The target was a phage gp6-like head-tail connector protein from Hyphomicrobiales. Its binding site was a largely helical surface, where alanines and leucines lay among charged side chains. The binder was a nanobody, numbered here sequentially along its chain.

Target sequence: MALSLDDLKAHANITGDADDAVLARLLAAATKHVERVLGFPLDDTDELPEGAPADLEQAVYLLAAHWFENRETALVGLTTQPLPFGVADILAEHRRYTFG

Starting nanobody: QVQLQESGGGLVQAGGSLRLSCAASGSISDDDALTWYRQAPGKQREWVATMDSSDRAYYASSVEGRFTLSRDNAKNTVYLQMNSLKPEDTAVYYCNLGDLIIEYWGQGTQVTVSS

Here is the predicted structure of the unmutated complex.
């Protein structure tokens, strides 16, 4: 899986290192959120035998960037916010039922 | 409530290695990420590295390639392996655990790299 802080920064057009701490935590949180919606980890070889596809990686970056851009408006409960439309569409195409 | 205890700091010559430990006790969720920060005297706190609950790790550019995070889940401990140490790595290193809302801090461990 090729998610990286540098790629997030490139996606969000961020230069410099001043926000790296918050960006790393947002990247981690967005990854876990996407996995929670999907019902499986992005490195699950049974669900994703060819690895995480580019649109799922893009969904993580879109979500993290969205939270970064909105952090100053007191988005304290990020897990209670609705998904951006582009992210929701991507995740709906990859979602699995996870009951046995 | 979570309690964090750092250990493994000390004095080392440039080019040497140290391994820091952050042992966590209490209730930890899948949303929590473990982060190392460092602060040198008279400077702002600097992000070093972050590991999520699935062992994905991200590193500051100043340490990437030299520092490595790992986890021992049986001991509920995250390690920061610091190789090829430089005098500019001298700082108090702090362990942080939390999500975007609630976070916990350790008391710090001193790392001193002599030239």
């Amino acid at each position: 899986m090729a998610l990286s802080l540098d790629d997030l920064k490139a996606h969000a057009n961020i230069t410099g290192d001043a926000d790296d701490a918050v960006l790393a935590r947002l990247l981690a949180a967005a990854t876990k959120h996407v996995e929670r919606v999907l019902g499986f980890p992005l490195d699950d070889t049974d669900e994703l035998p060819e690895g995480a596809p580019a649109d799922l990686e893009q969904a993580v970056y879109l979500l993290a960037a969205h939270w970064f851009e909105n952090r100053e408006t007191a988005l304290v409960g990020l897990t209670t916010q609705p998904l951006p439309f582009g992210v929701a569409d991507i995740l709906a195409e990859h979602r699995r039922y996870t009951f046995g | 409530q979570v309690q964090l205890q750092e250990s493994g700091g000390g004095l080392v010559q440039a080019g040497g290695s140290l391994r820091l430990s952050c042992a966590a006790s209490g209730s930890i969720s899948d949303d929590d990420a473990l982060t190392w920060y460092r602060q040198a005297p008279g400077k702002q706190r600097e992000w070093v590295a972050t590991m999520d609950s699935s062992d994905r790790a991200y590193y500051a550019s100043s340490v990437e390639g030299r520092f490595t995070l790992s986890r021992d889940n049986a001991k509920n401990t995250v390690y920061l392996q610091m190789n090829s140490l430089k005098p500019e790595d001298t700082a108090v290193y702090y362990c942080n655990l939390g999500d975007l809302i609630i976070e916990y801090w350790g008391q710090g461990t001193q790392v001193t790299v002599s030239s």

All structures and outcomes described here were computed predictions of the interface, and none was measured.

At the start, the nanobody's framework residues Tyr37 and Trp47 covered a patch formed by the target's Leu5, Asp20, Ala21 and Ala24. CDR1 reached the target's Arg36, CDR2 ran past Leu27, Lys32 and Glu35, and CDR3 gathered around Arg25. Each step altered the baseline, meaning the best design so far, and was compared with it. Below, substituted positions belong to the nanobody and their contact partners to the target.

## Step 1: Asp30→Gln

Asp30, in CDR1, only grazed the target's Lys32. The glutamine variant was a poorer predicted binder, and the starting design remained the baseline. No reliable binding arrangement emerged. Removing a negative charge near the lysine may have cost an attraction that acts even without close contact.

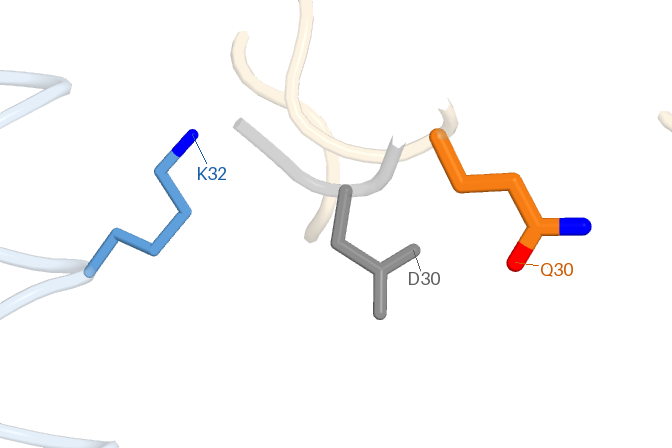
Asp30→Gln beside the target's Lys32, with the old side chain gray, the new one orange and target residues blue. In every panel, a dashed line is a polar contact in that particular model; a bond that most other predictions lack is treated as absent in the text.

## Step 2: Gly98→Trp + Glu103→Asp

Both positions lay in CDR3, where Gly98 brushed the target's Arg25 and Glu103 formed a salt bridge with it. Together the substitutions gave a better predicted binder, which became the baseline.

Trp98 lay against Arg25 and Leu78, and the shorter Asp103 kept the salt bridge. Elsewhere, the nanobody's Leu100 lost contact with the target's Leu26 and Ala29, and its Glu64 no longer sat near the like-charged target Asp6. An indole ring can cover both an arginine and a leucine, a plausible source of the gain, but neither substitution was tested alone.

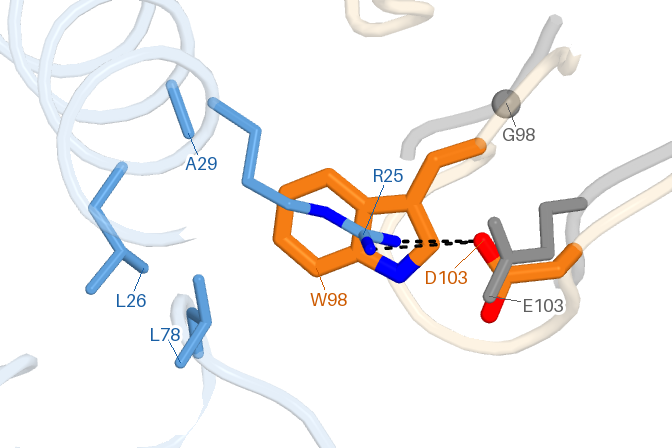
Gly98→Trp + Glu103→Asp, with the target's Arg25, Leu26, Ala29 and Leu78.

## Step 3: Ser53→Tyr + Asp103→Ile

Ser53, in CDR2, hydrogen-bonded to the target's Lys32, while Asp103 paired with Arg25. This variant was a far poorer predicted binder and could not be placed on the target with confidence. Isoleucine cannot form a salt bridge, and tyrosine may have crowded the helix, but their effects could not be separated.

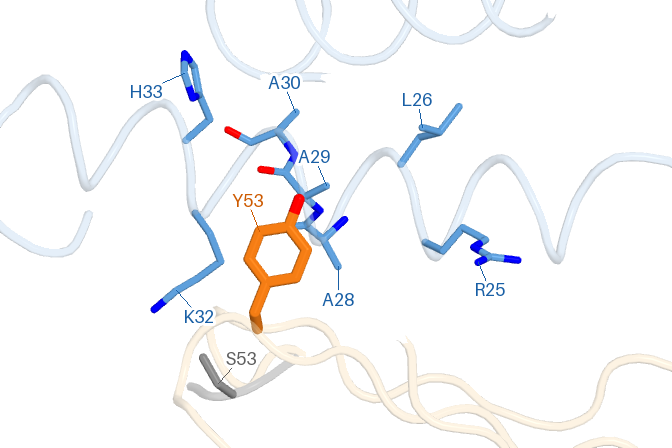
Ser53→Tyr laid onto the earlier design's pose, near target residues including Ala28, Ala29 and Lys32.

## Step 4: Ser54→Pro

Ser54 also made a hydrogen bond from CDR2 to the target's Lys32. With proline there, the nanobody was a much poorer predicted binder, with no dependable pose. Proline lacks a hydroxyl and restricts the backbone, so it may have both removed the bond and distorted the loop.

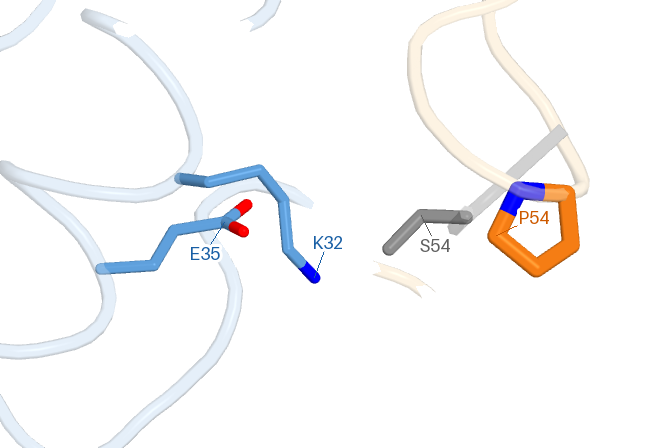
Ser54→Pro laid onto the earlier design's pose, with the target's Lys32 and Glu35.

## Step 5: Asp103→Trp

Asp103 supplied CDR3's salt bridge to the target's Arg25. Tryptophan in its place made a far poorer predicted binder, whose position on the target was uncertain. Aromatic rings can stack on arginine, but here a ring apparently could not stand in for the negative charge.

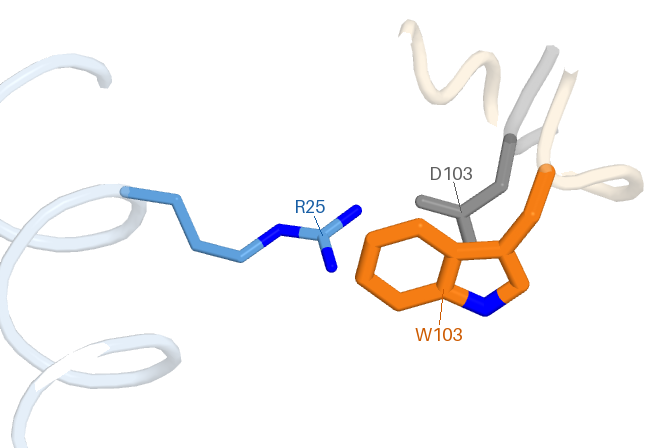
Asp103→Trp laid onto the earlier design's pose, with the target's Arg25.

## Step 6: Asp52→Trp

Asp52, in CDR2, made glancing contact with the target's Ala28 and Lys32. The result was a much poorer predicted binder, without a credible docking arrangement. Light contact need not mean spare room: the indole may have been too large, and a negative charge near Lys32 was also lost.

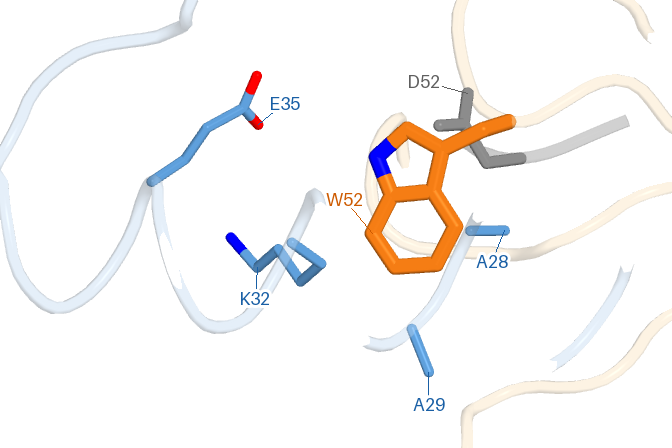
Asp52→Trp, with the target's Ala28, Ala29, Lys32 and Glu35.

## Step 7: Tyr58→Asp

Tyr58, in CDR2, rested on the target's Leu27. Aspartate produced a far poorer predicted binder, and the complex could not be modelled reliably. A short, charged side chain was probably ill suited to covering the leucine's nonpolar surface.

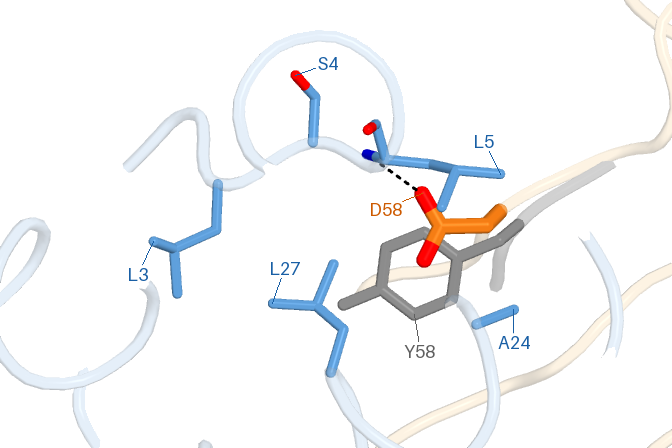
Tyr58→Asp, with target residues including Leu5, Ala24 and Leu27.

## Step 8: Ala33→Val

Ala33, in CDR1, had no consistent contact with the target. The valine variant was a better predicted binder and was carried forward as the baseline. Val33 nestled against the target's Arg25 and Ala28, although the nanobody's Arg56 lost its salt bridge to Asp43. The slightly larger nonpolar side chain probably filled a gap against the helix.

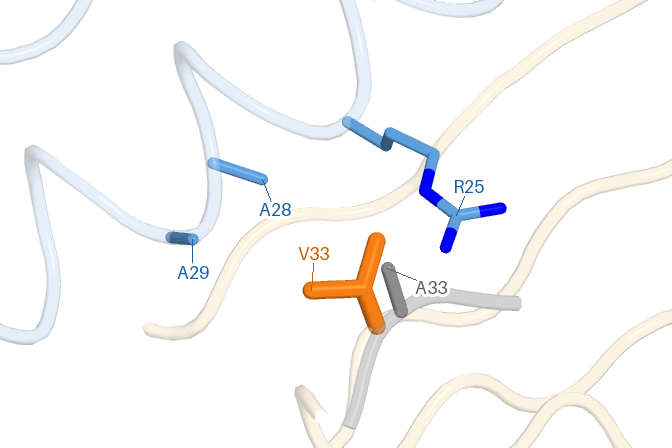
Ala33→Val, with the target's Arg25, Ala28 and Ala29.

## Step 9: Trp98→Ile

Trp98 spanned the target's Arg25 and Leu78 from CDR3. Isoleucine left the nanobody a far poorer predicted binder with no trustworthy pose. Nonpolar character alone seemed insufficient, perhaps because a branched side chain lacks the reach and flat face of an indole.

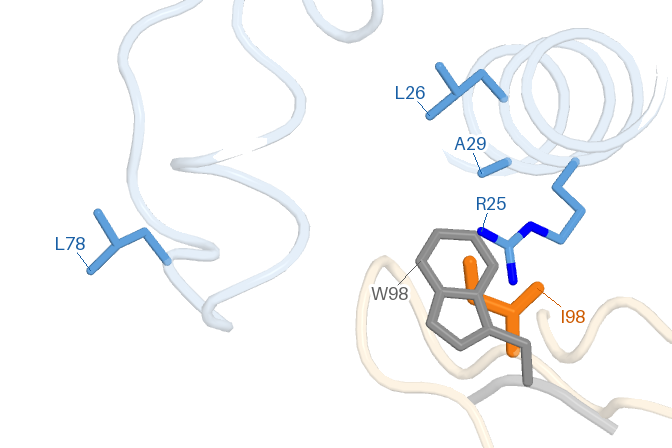
Trp98→Ile, with the target's Arg25, Leu26, Ala29 and Leu78.

## Step 10: Trp98→Glu

The same tryptophan, lying on Arg25 and Leu78, was exchanged for an acid. This variant was a much poorer predicted binder, and its placement was unresolved. Glutamate could in principle pair with the arginine, but it would offer the leucine little nonpolar surface.

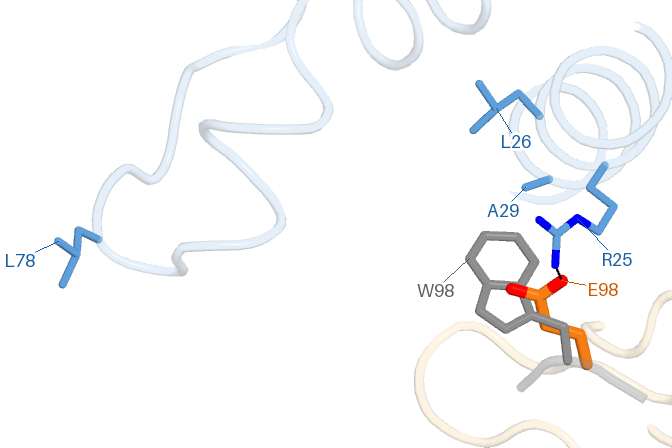
Trp98→Glu, with the target's Arg25, Leu26, Ala29 and Leu78.

## Step 11: Arg56→Ser

In this baseline, Arg56 of CDR2 only skimmed the target's Thr31, Glu35 and Asp43. Shortening it gave a poorer predicted binder. Ser56 made no lasting contact with the target, suggesting that even a loosely held positive charge was useful near those acidic residues.

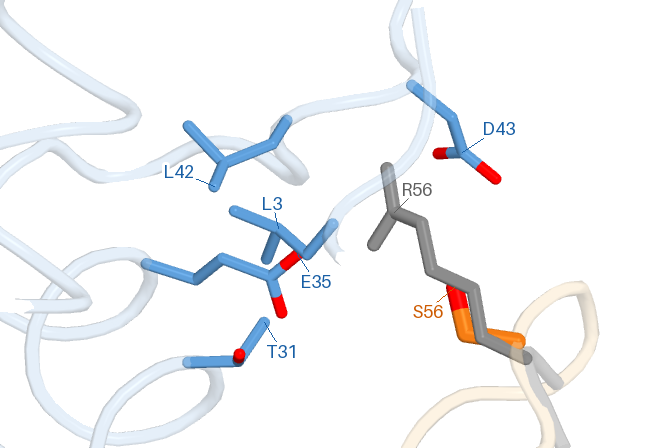
Arg56→Ser, with target residues including Thr31, Glu35 and Asp43.

## Step 12: Asp31→Ser + Asp103→Asn

Both aspartates formed salt bridges, Asp31 from CDR1 to the target's Arg36 and Asp103 from CDR3 to Arg25. The double variant was a far poorer predicted binder. Ser31 merely brushed Lys32, Asn103 held Arg25 by a hydrogen bond, and the framework's Tyr37 lost contact with Ala21. Neutral polar groups apparently could not replace the charge pairs, though each one's share of the loss was unknown.

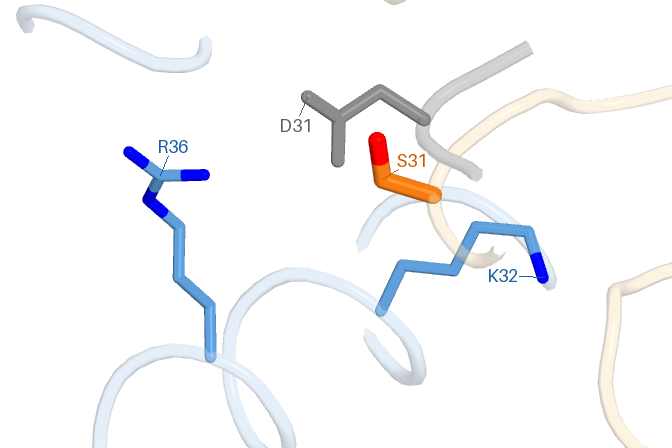
Asp31→Ser, with the target's Lys32 and Arg36.

## Step 13: Ser53→Gln

By this point, Ser53 in CDR2 had only slight contact with the target's Lys32. Glutamine yielded a better predicted binder, and this became the baseline. Gln53 touched the lysine just as lightly, but the nanobody's Asp30 gained a salt bridge to it. The benefit may therefore have been indirect, since the glutamine's own contacts did not explain it.

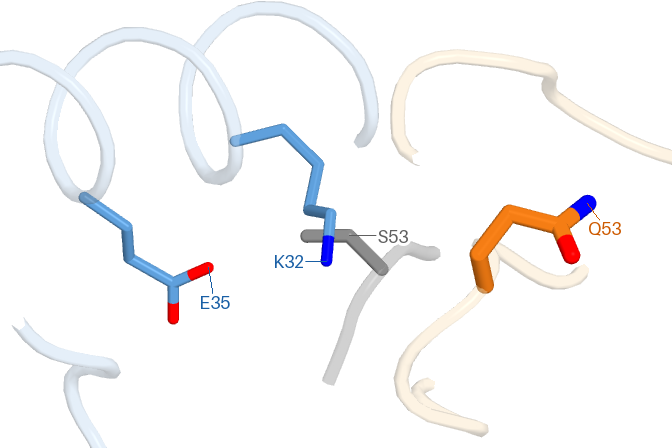
Ser53→Gln, with the target's Lys32 and Glu35.

## Step 14: Asp31→Met + Asp55→Gly

Asp31 was paired with the target's Arg36, while Asp55, in CDR2, had no regular partner. The variant was a comparable predicted binder, so the baseline stood.

Met31 lay along Lys32, His33 and Arg36, and Gly55 stayed clear of the target. The nanobody's Asp52 also settled against Lys32, and Trp98 against Leu26. The added packing may have offset the lost salt bridge.

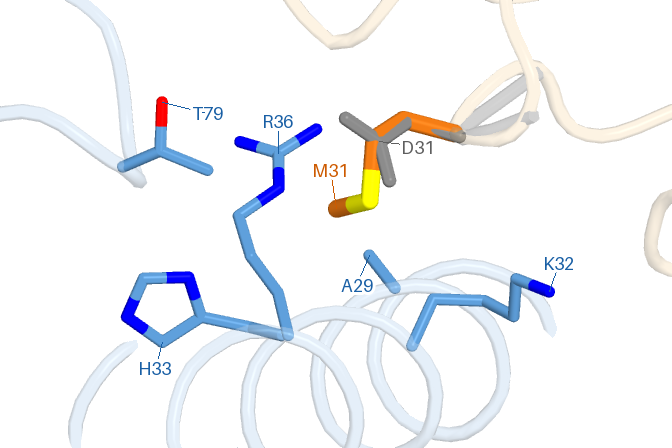
Asp31→Met, with target residues including Lys32, His33 and Arg36.

## Step 15: Asp55→Gly

Here Asp55, which did not engage the target, was changed alone. The nanobody was neither a better nor a poorer predicted binder, and the substitution was not kept. Gly55 likewise made no persistent contact. This suggested that Met31 had been roughly an even trade in the previous step.

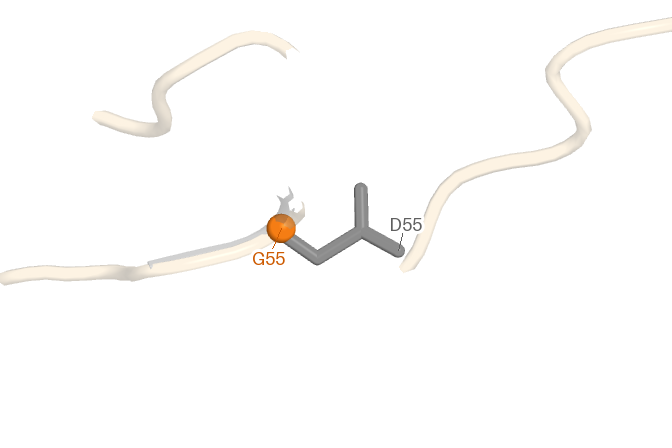
Asp55→Gly, with no target residue close enough to be drawn.

## Step 16: Asp31→Trp

Asp31 still linked CDR1 to the target's Arg36 by a salt bridge. The tryptophan variant was a poorer predicted binder. Trp31 spread over Lys32, His33, Arg36 and Thr79, but the neighbouring Asp30 lost its salt bridge to Lys32. Unlike flexible methionine, the rigid ring may have gained its contacts by disturbing that pair.

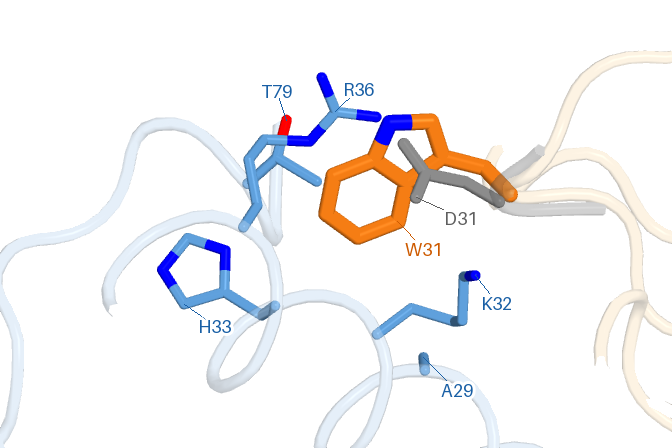
Asp31→Trp, with target residues including Lys32, His33, Arg36 and Thr79.

## Step 17: Trp98→Gln

Trp98 continued to cover the target's Arg25 and Leu78. A much poorer predicted binder resulted from glutamine, and no convincing complex was found. Its amide was probably too small and polar to replace the ring.

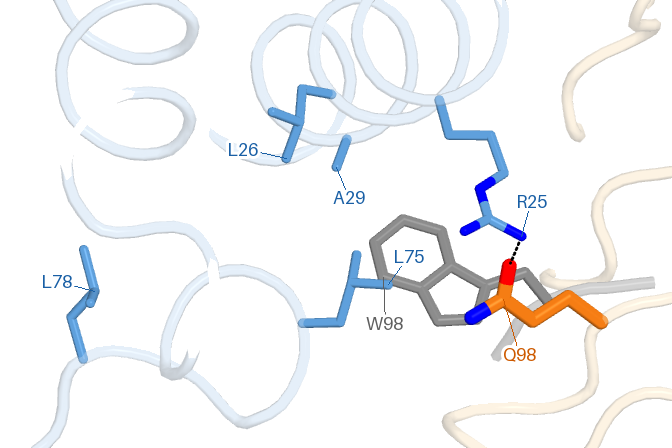
Trp98→Gln, with target residues including Arg25, Leu75 and Leu78.

## Step 18: Trp98→Ser

Serine was next put in place of the indole resting on Arg25 and Leu78. It made a far poorer predicted binder, with an uncertain pose. So short a side chain presumably left both target residues uncovered.

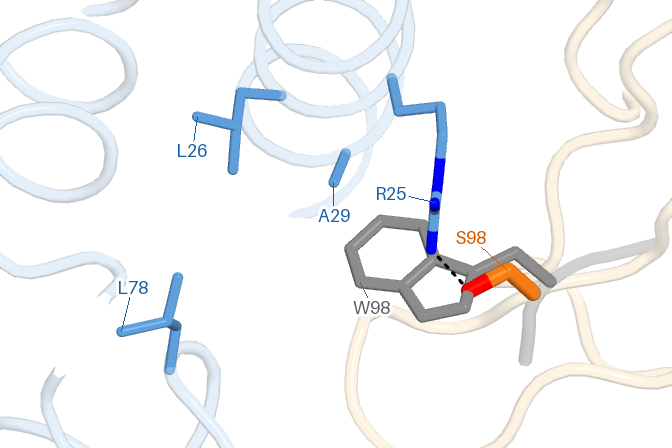
Trp98→Ser, with the target's Arg25, Leu26, Ala29 and Leu78.

## Step 19: Ser54→Trp + Trp98→Glu

Ser54 hydrogen-bonded to the target's Lys32, and Trp98 lay on Arg25 and Leu78. The combination was a far poorer predicted binder that could not be docked reliably. Glu98 alone had caused a large loss in an earlier baseline, so little could be inferred about Trp54.

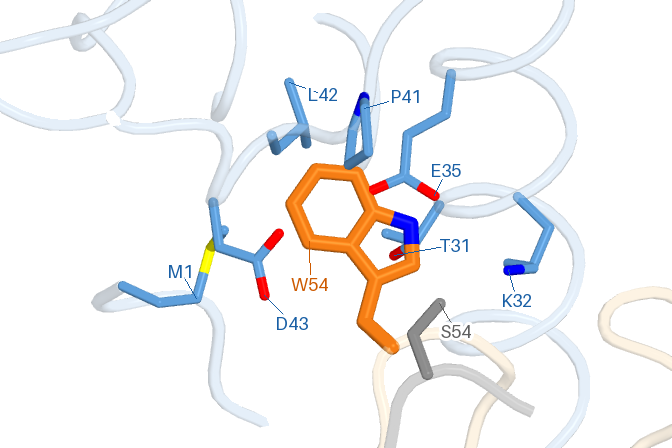
Ser54→Trp laid onto the earlier design's pose, near target residues including Thr31, Lys32 and Glu35.

## The resulting design

The best design overall came from step 13 and carried Ala33→Val + Ser53→Gln + Gly98→Trp + Glu103→Asp. It was a far better predicted binder than the starting nanobody, though its modelled interface was only moderately certain.

Final nanobody: QVQLQESGGGLVQAGGSLRLSCAASGSISDDDVLTWYRQAPGKQREWVATMDQSDRAYYASSVEGRFTLSRDNAKNTVYLQMNSLKPEDTAVYYCNLWDLIIDYWGQGTQVTVSS

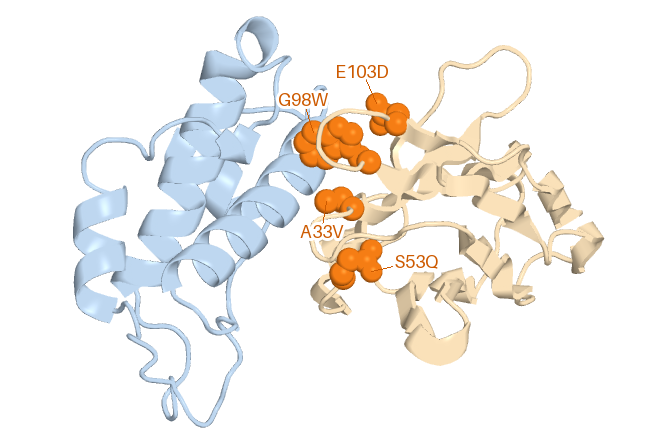
The final complex, with the target pale blue, the nanobody pale orange and side chains that differ from the start as orange spheres.

## What the target wanted from a binder

The predictions favored surrounding the target's Arg25 with complementary side chains: tryptophan at nanobody position 98, which also reached Leu78, a small branched valine at 33, and an acid at 103.

Around the target's Lys32, they favored Asp30 for a salt bridge, Ser54 for a hydrogen bond, and Asp52 and Gln53 nearby. Asp31 paired with Arg36, although methionine appeared tolerable there. The long, positive Arg56 lay on Thr31 and paired with Glu35, despite sitting close to the like-charged Lys32.

Tyr58 supplied aromatic cover for the target's Leu27. Tyr37, Trp47 and Thr50 covered the patch around Ala21 and Ala24, but were never varied.

The predictions argued against smaller side chains at 98, loss of the acid at 30 or 103, tryptophan at 31 or 52, proline at 54, serine at 56 and aspartate at 58. Extra contact was not enough in itself, and the favored designs combined nonpolar packing with charges matched to the target's own.